User: How does this antibody Fv sit on its target, a type II toxin-antitoxin system ParD family antitoxin from a Chloroflexia bacterium?

Target: MVIHVPADIEASIRERVESGDYSDTTEVMRIALRLLDARERRIEEIRASIAKGIAEIERGEGIELTPELMDEIEREVEERVRLGEMPKPDVCP

Starting design: VH: EVQLQESGPGLVKPSQSLSLTCTVTGYSITSGGFWNWLRQLPGNKLEWMGYINNNGKTKYNPSLKRRISITRDTSKNQFFLQLNSVTTEDTATYYCARTDRSLEPEESYWGQGTSVTVSS VL: DIQMTQTTSSLSASLGDRVTISCRASQDIYDFLNWYQQKPDGTVKLLIYYADDLASGVPSRFSGSGSGTDYSLTISNLDQDDIATYFCQQDLKTPWTFGGGTKLEIK

In silico complex, binder last:
């Protein structure tokens, strides 16, 4: 498969190789895709953890999901994703 | 088969420079990967010192920044460590290693290690 | 810098056992976590890269798991050849950093 990239993406890839942090353009793309994969797995893990907690509440109390509870869950997922996405300044790739 | 071998003096006096050579066979140091120097300090403490990559770009551990230099000779397929102004705290086993996150991420090759003592 | 912590410095186990070695990063390393084996003679080999992918020639009784900041190496069906010190290492961001190692002994 041949992938055509816009000039701004091509320049970004080249700059990363020229910085010395990456050995070639393949590494830039591989690392980018692995970062996407890791983020997607992290989101799913957080969602599964929350779903398990909700199931425990429903079994123990008979409580249904309310719009307010769902809003809290969505805010927590977004916050955990945001915190996991923001590397400390000395860790940025 | 890719092989790395460290060589150099095993004893260095304080305030002098430590110089080591890594000789690489079976793979060109310009073809791919990161060509690293690492050391193991007392207490099993592994420390990455720096690398020169296949394009000749260097990165160093900030803890060693003003003292370390990594260079290469591509015609001999060798890369070199120089560590200036050594103290007894630089006594360690030194390793050279190839690592890769791109073409052969499943491959990593380390030398056997060379012991260096810094003593008066 | 990203600190890597292996809280267990040594383990003793029997042939055929299953052991798990833990590693924690000071921040999310996005599965950029490697496991290395250092034999008593000092030779070092890559076992696991990208948290759970086996390196070339490594038997499947070695496995990696974890995500985020918490990672594990599991060794099943322990063999005499597994006497070694095991290090985790992150390669997300330079400086590359290692855990303190976990020495495995067979009793």
């Amino acid at each position: 498969m041949v992938i055509h990239v816009p000039a701004d993406i091509e320049a970004s890839i080249r700059e990363r190789v020229e910085s010395g942090d990456y050995s070639d353009t393949t590494e830039v793309m591989r690392i980018a895709l692995r970062l996407l994969d890791a983020r997607e797995r992290r989101i799913e893990e957080i969602r599964a953890s929350i779903a398990k907690g909700i199931a425990e509440i429903e079994r123990g109390e008979g409580i249904e999901l309310t719009p307010e509870l769902m809003d809290e869950i969505e805010r927590e997922v977004e916050e955990r994703v945001r915190l996991g996405e923001m590397p400390k300044p000395d860790v940025c790739p | 088969e890719v092989q790395l071998q460290e060589s150099g003096p095993g004893l260095v006096k304080p305030s002098q420079s430590l110089s080591l050579t890594c000789t690489v066979t079976g793979y060109s140091i310009t073809s791919g990967g990161f060509w690293n120097w690492l050391r193991q300090l007392p207490g099993n403490k592994l420390e990455w010192m720096g690398y020169i990559n296949n394009n000749g770009k260097t990165k160093y551990n900030p803890s060693l920044k003003r003292r370390i230099s990594i260079t290469r000779d591509t015609s001999k397929n060798q890369f070199f460590l120089q560590l200036n102004s050594v103290t007894t705290e630089d006594t360690a086993t030194y390793y050279c290693a190839r690592t890769d996150r791109s073409l052969e991420p499943e491959e990593s090759y380390w030398g056997q290690g060379t012991s260096v003592t810094v003593s008066s | 810098d990203i600190q890597m912590t292996q809280t267990t410095s040594s383990l003793s186990a029997s042939l055929g056992d299953r052991v798990t070695i833990s590693c924690r990063a000071s921040q999310d390393i996005y599965d950029f976590l490697n496991w290395y084996q250092q034999k008593p003679d000092g030779t070092v080999k890559l076992l696991i890269y990208y948290a759970d992918d086996l390196a070339s020639g490594v038997p499947s009784r070695f496995s990696g798991s974890g995500s985020g900041t918490d990672y594990s190496l599991t060794i099943s069906n322990l063999d005499q050849d597994d006497i070694a010190t095991y290090f985790c290492q992150q390669d997300l961001k330079t400086p590359w950093t290692f855990g303190g190692g976990t020495k495995l002994e067979i009793k």

Model: Every structure and effect on binding described here comes from computation, not from experiment. Residues are numbered sequentially along each chain.

The heavy chain covers the target's G20 to D24 loop and the start of the following helix. Heavy-chain CDR-H2 hydrogen-bonds to the loop's backbone, while heavy-chain K59 and R101 form salt bridges with target D21 and E27, respectively. Farther along the helix, light-chain Y30, F32 and Y50 cover a patch made of target I31, R34, L35 and A38. This design is our baseline until a mutant improves on it.

User: What does heavy-chain Y51->L do?

Model: It is computed to be unfavorable. The CDR-H2 tyrosine hydrogen-bonds to the backbone of target G20, whereas leucine finds no lasting contact. Heavy-chain N53 and N54 also lose their bonds to the target backbone, so leucine may unsettle its neighbors.

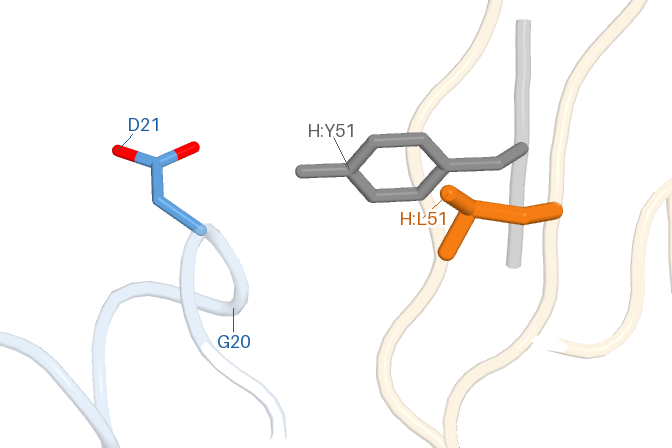
Heavy-chain Y51->L, with the old side chain gray, the new one orange, and target G20 and D21 blue. The close-ups each come from a single predicted structure, whose polar contacts are dashed; some don't hold up in repeat predictions, and the text doesn't count them.

User: And heavy-chain N53->L?

Model: Predicted affinity is lower. Leucine rests against target G20 and S23, but its side chain cannot make asparagine's hydrogen bond to the G20 backbone. Heavy-chain F34 loses its packing on target D21 and Y22, and heavy-chain N54 its bond to target S23. Nonpolar contact seems a poor replacement in this part of CDR-H2.

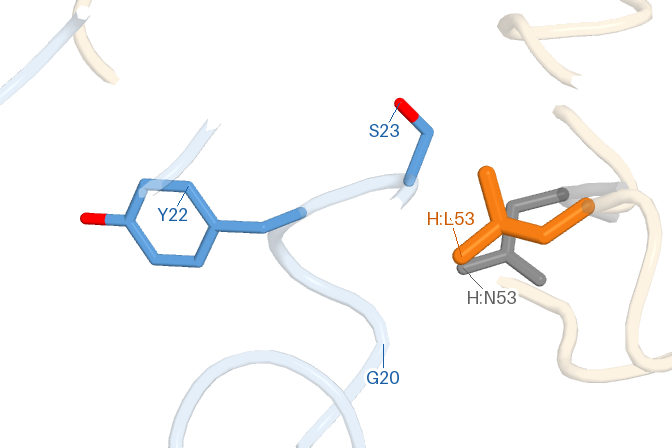
Heavy-chain N53->L beside target G20, Y22 and S23.

User: What about heavy-chain S102->D, in CDR-H3?

Model: It is predicted to be tolerated, without improving on the baseline. Serine's hydrogen bonds to target D24, E27 and R30 give way to packing and a salt bridge with R30. Heavy-chain D100 also ends up near the like-charged target E27, so gains and costs may cancel.

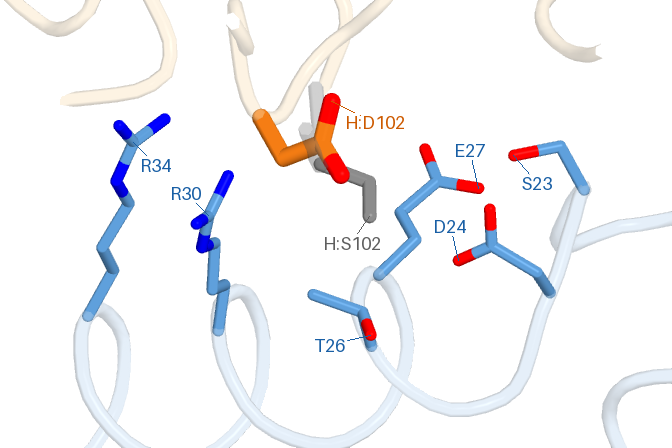
Heavy-chain S102->D with target D24, E27 and R30.

User: How does light-chain D31->T fare?

Model: The predicted effect is negative. This CDR-L1 aspartate forms a salt bridge with target R41, while threonine only grazes target A38 and R41. The lost bridge need not be the whole cause: threonine's branched shape might also suit the site poorly, though the contacts don't settle that.

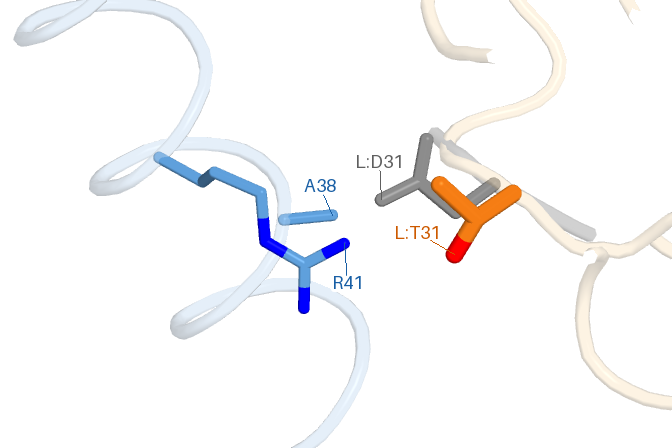
Light-chain D31->T beside target A38 and R41.

User: What happens with heavy-chain K59->M?

Model: This substitution is predicted to be damaging. The CDR-H2 lysine lies against target G20 and pairs with the acidic D21. Methionine is similarly long but uncharged, and merely brushes target S19 and D21, which suggests that the positive charge matters here.

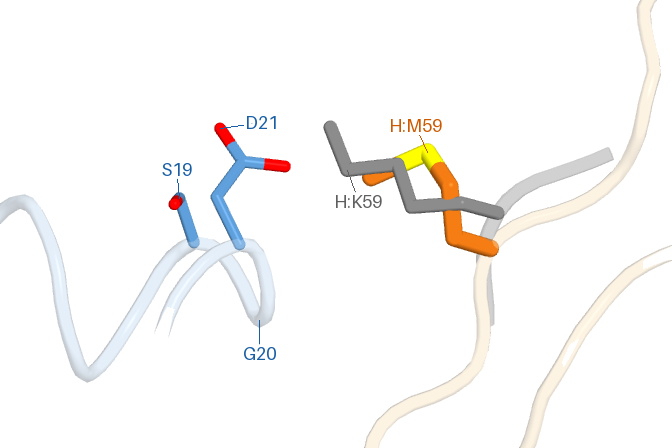
Heavy-chain K59->M near target S19, G20 and D21.

User: And light-chain L92->W, in CDR-L3?

Model: The mutant is computed to be unfavorable. Leucine hardly reaches target L35 and V91, whereas tryptophan packs against L35. Meanwhile, heavy-chain S102 loses its packing on target E27, and heavy-chain L103 meets target R30. The bulky ring may shift CDR-H3 at a cost that outweighs the added contact.

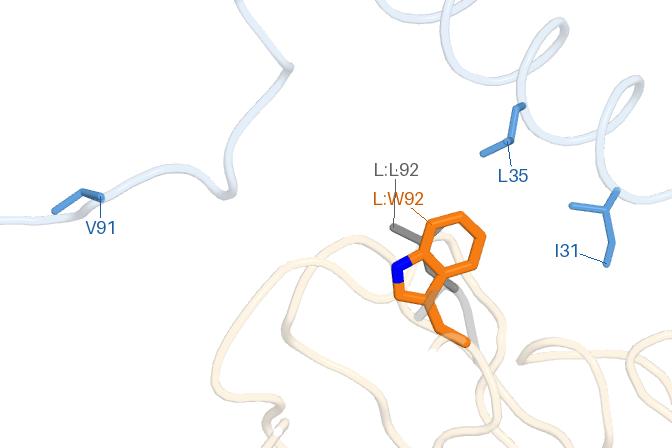
Light-chain L92->W with target I31, L35 and V91.

User: What does light-chain D31->N give?

Model: Predicted affinity is about unchanged, so the starting design remains the baseline. Like threonine, asparagine gives up the bridge to target R41 and only skims A38 and R41, so that bridge appears dispensable. A new salt bridge between heavy-chain K57 and target E18 may compensate.

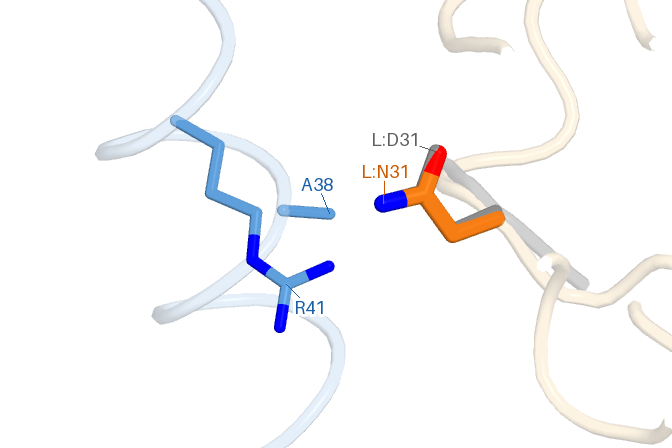
Light-chain D31->N beside target A38 and R41.

User: How about heavy-chain F34->Y, in CDR-H1?

Model: The predicted effect is neutral. Phenylalanine sits against target D21, Y22 and E27. Tyrosine packs on target Y22, S23 and E27, adding hydrogen bonds to E27 and the backbone of D21 and S23. The cost of stripping water from its hydroxyl may offset those bonds, and the substitution is not kept.

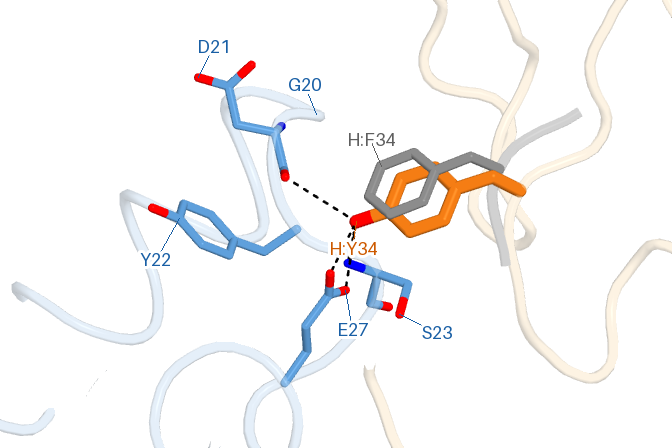
Heavy-chain F34->Y among target D21, Y22, S23 and E27.

User: What about heavy-chain R101->I?

Model: Predicted affinity is far lower. This CDR-H3 arginine links the target's loop and helix, hydrogen-bonding to the D21 backbone, pairing with E27 and packing against E27 and I31. Isoleucine lacks both its reach and its charge, a plausible cause, but the mutant cannot be placed reliably, so its contacts are unknown.

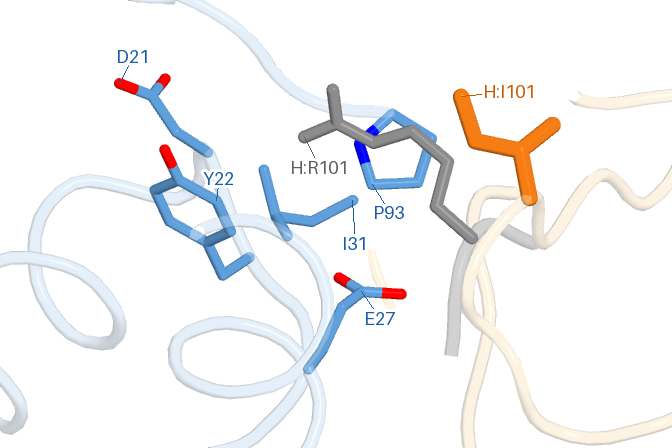
Heavy-chain R101->I with target D21, Y22, E27 and I31.

User: And light-chain K93->H?

Model: It is predicted to be tolerated, with no gain over the baseline. The CDR-L3 lysine has only glancing contact with target V91 and C92, and histidine has none that persists. The position probably contributes little.

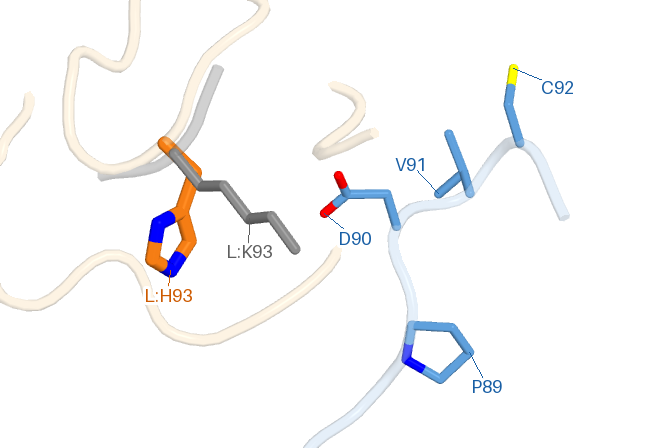
Light-chain K93->H near target P89, D90, V91 and C92.

User: What comes of light-chain Y30->D?

Model: Predicted affinity stays about level, and the baseline stands. The CDR-L1 tyrosine contacts target L35 and A38, while aspartate keeps only L35. Heavy-chain R101 also loses its packing on target E27, and heavy-chain S102 its backbone bond to target R30. The contacts don't explain why these losses cost so little.

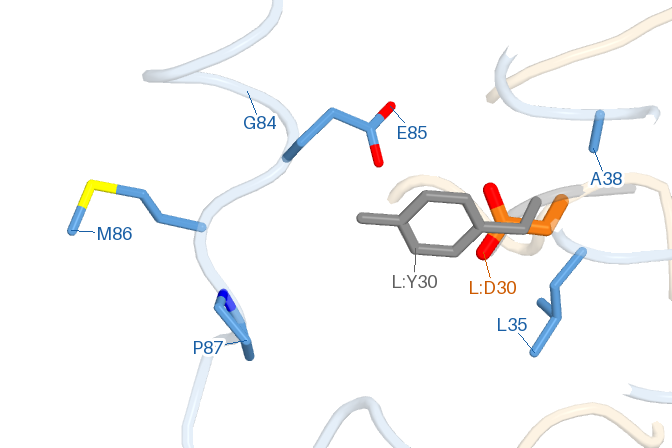
Light-chain Y30->D with target L35, A38 and M86.

User: How does heavy-chain F34->H fare?

Model: It is computed to be favorable and becomes the new baseline. Histidine retains phenylalanine's packing on target Y22, gives up that on D21 and E27, and hydrogen-bonds to E27 instead. Heavy-chain R101 loses its bond to target D21 but gains one from its own backbone to target R30, which also forms a salt bridge with heavy-chain E104. Heavy-chain K59 adds packing on target D21. Tyrosine also bonded to target E27, without benefit, so the smaller ring or these surrounding adjustments may be what counts.

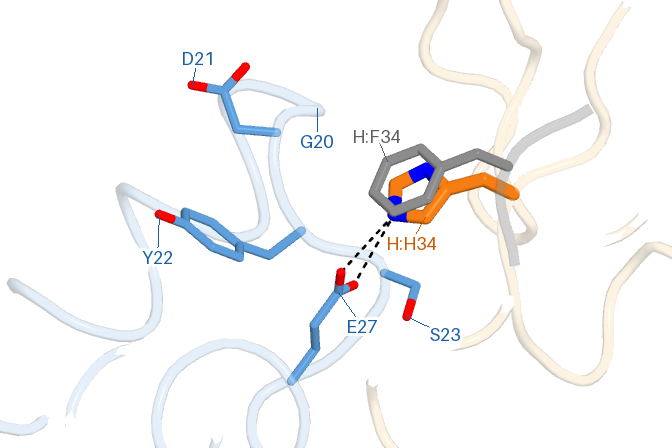
Heavy-chain F34->H among target D21, Y22, S23 and E27.

User: What does light-chain D31->N do on this baseline?

Model: Here it is predicted to be advantageous, and it joins heavy-chain H34 in the baseline. Aspartate packs on target A38 and pairs with R41, while asparagine scarcely touches either. However, light-chain D52 now takes over the salt bridge to target R41, and light-chain Y50 hydrogen-bonds to target D37. Neither gain appears when the starting design receives this substitution, which may explain the different outcome.

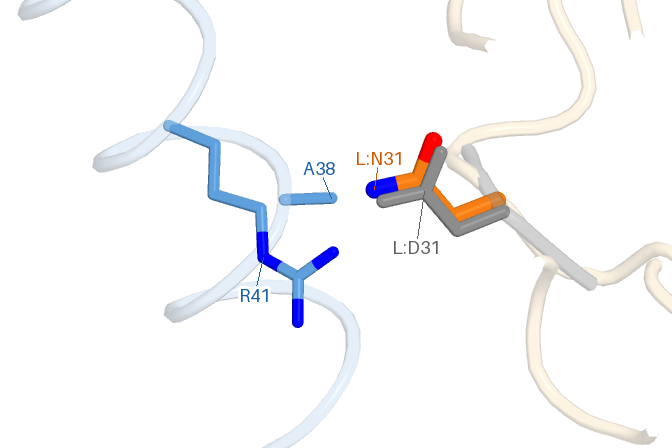
Light-chain D31->N alongside target A38 and R41.

User: And heavy-chain Y51->N?

Model: The predicted effect is neutral, so tyrosine stays. Like leucine, asparagine loses the bond to the target G20 backbone and makes no stable contact. This time heavy-chain N53 and N54 keep their bonds, and heavy-chain H34 gains packing on target S23. The neighboring bonds may matter more than tyrosine's own, although the two mutants have different baselines.

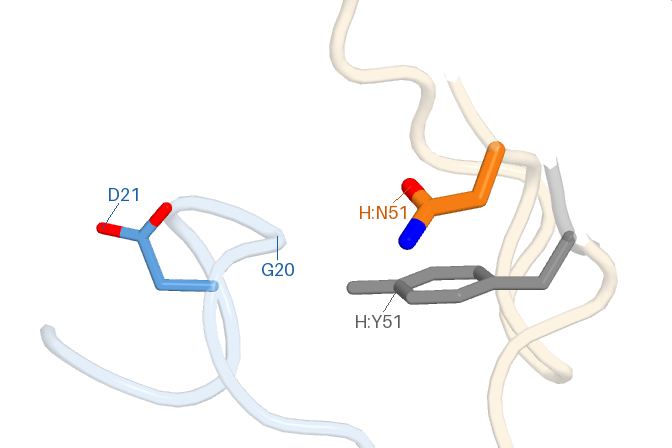
Heavy-chain Y51->N near target G20 and D21.

User: What about light-chain Y30->W?

Model: Predicted affinity is much the same, and the baseline is unchanged. Tyrosine's contact with target L35 is exchanged for tryptophan's with target A38, R42 and M86. Light-chain D28 also pairs with target R42, and light-chain Y49 packs on target R34. With aspartate tolerated too, this position seems permissive.

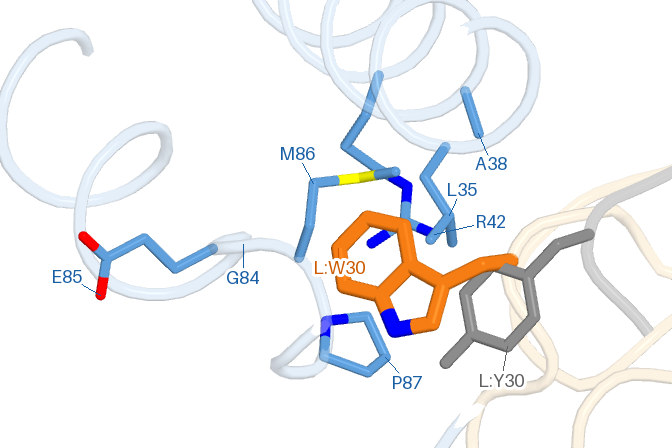
Light-chain Y30->W with target L35, A38, R42 and M86.

User: Which design is best overall?

Model: It is the one carrying heavy-chain F34->H and light-chain D31->N. Its predicted affinity is far higher than the starting design's, and its interface is modelled with moderate confidence.

Final design: VH: EVQLQESGPGLVKPSQSLSLTCTVTGYSITSGGHWNWLRQLPGNKLEWMGYINNNGKTKYNPSLKRRISITRDTSKNQFFLQLNSVTTEDTATYYCARTDRSLEPEESYWGQGTSVTVSS VL: DIQMTQTTSSLSASLGDRVTISCRASQDIYNFLNWYQQKPDGTVKLLIYYADDLASGVPSRFSGSGSGTDYSLTISNLDQDDIATYFCQQDLKTPWTFGGGTKLEIK

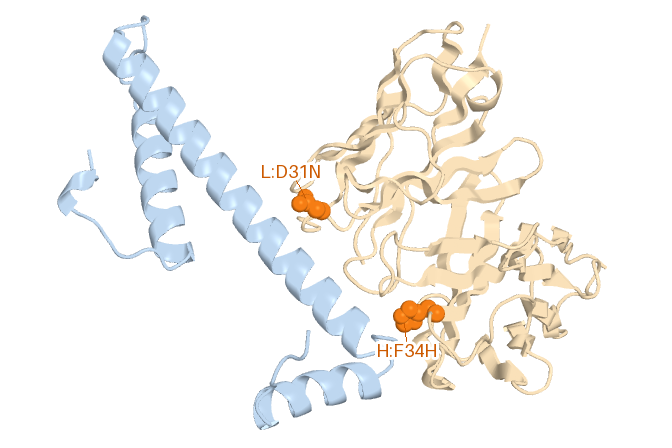
The final complex, with the target pale blue, the binder pale orange, and heavy-chain H34 and light-chain N31 as orange spheres.

User: What does this target want from a binder?

Model: The predictions favor long, positive side chains facing its acidic residues: above all heavy-chain R101 at target E27, and also heavy-chain K59 at target D21. The backbone of the target loop suits polar partners such as heavy-chain N53, N54 and N55. At heavy-chain position 34, histidine is preferred over phenylalanine or tyrosine against target Y22 and E27.

Along the helix, light-chain F32 and Y50 supply aromatic packing around target I31, R34 and L35. Acidic heavy-chain E104 and E106 and light-chain D52 meet target R30, R34 and R41, respectively. No mutant tests these aromatic or acidic residues directly. Asparagine is favored at light-chain position 31 once heavy-chain H34 is present, while light-chain positions 30 and 93 accept the substitutions tried without benefit.

The predictions argue against swapping heavy-chain N53, K59 or R101 for nonpolar residues, and against leucine at heavy-chain position 51, threonine at light-chain position 31 and tryptophan at light-chain position 92. They favor preserving the polar network around the target's loop over simply adding bulk.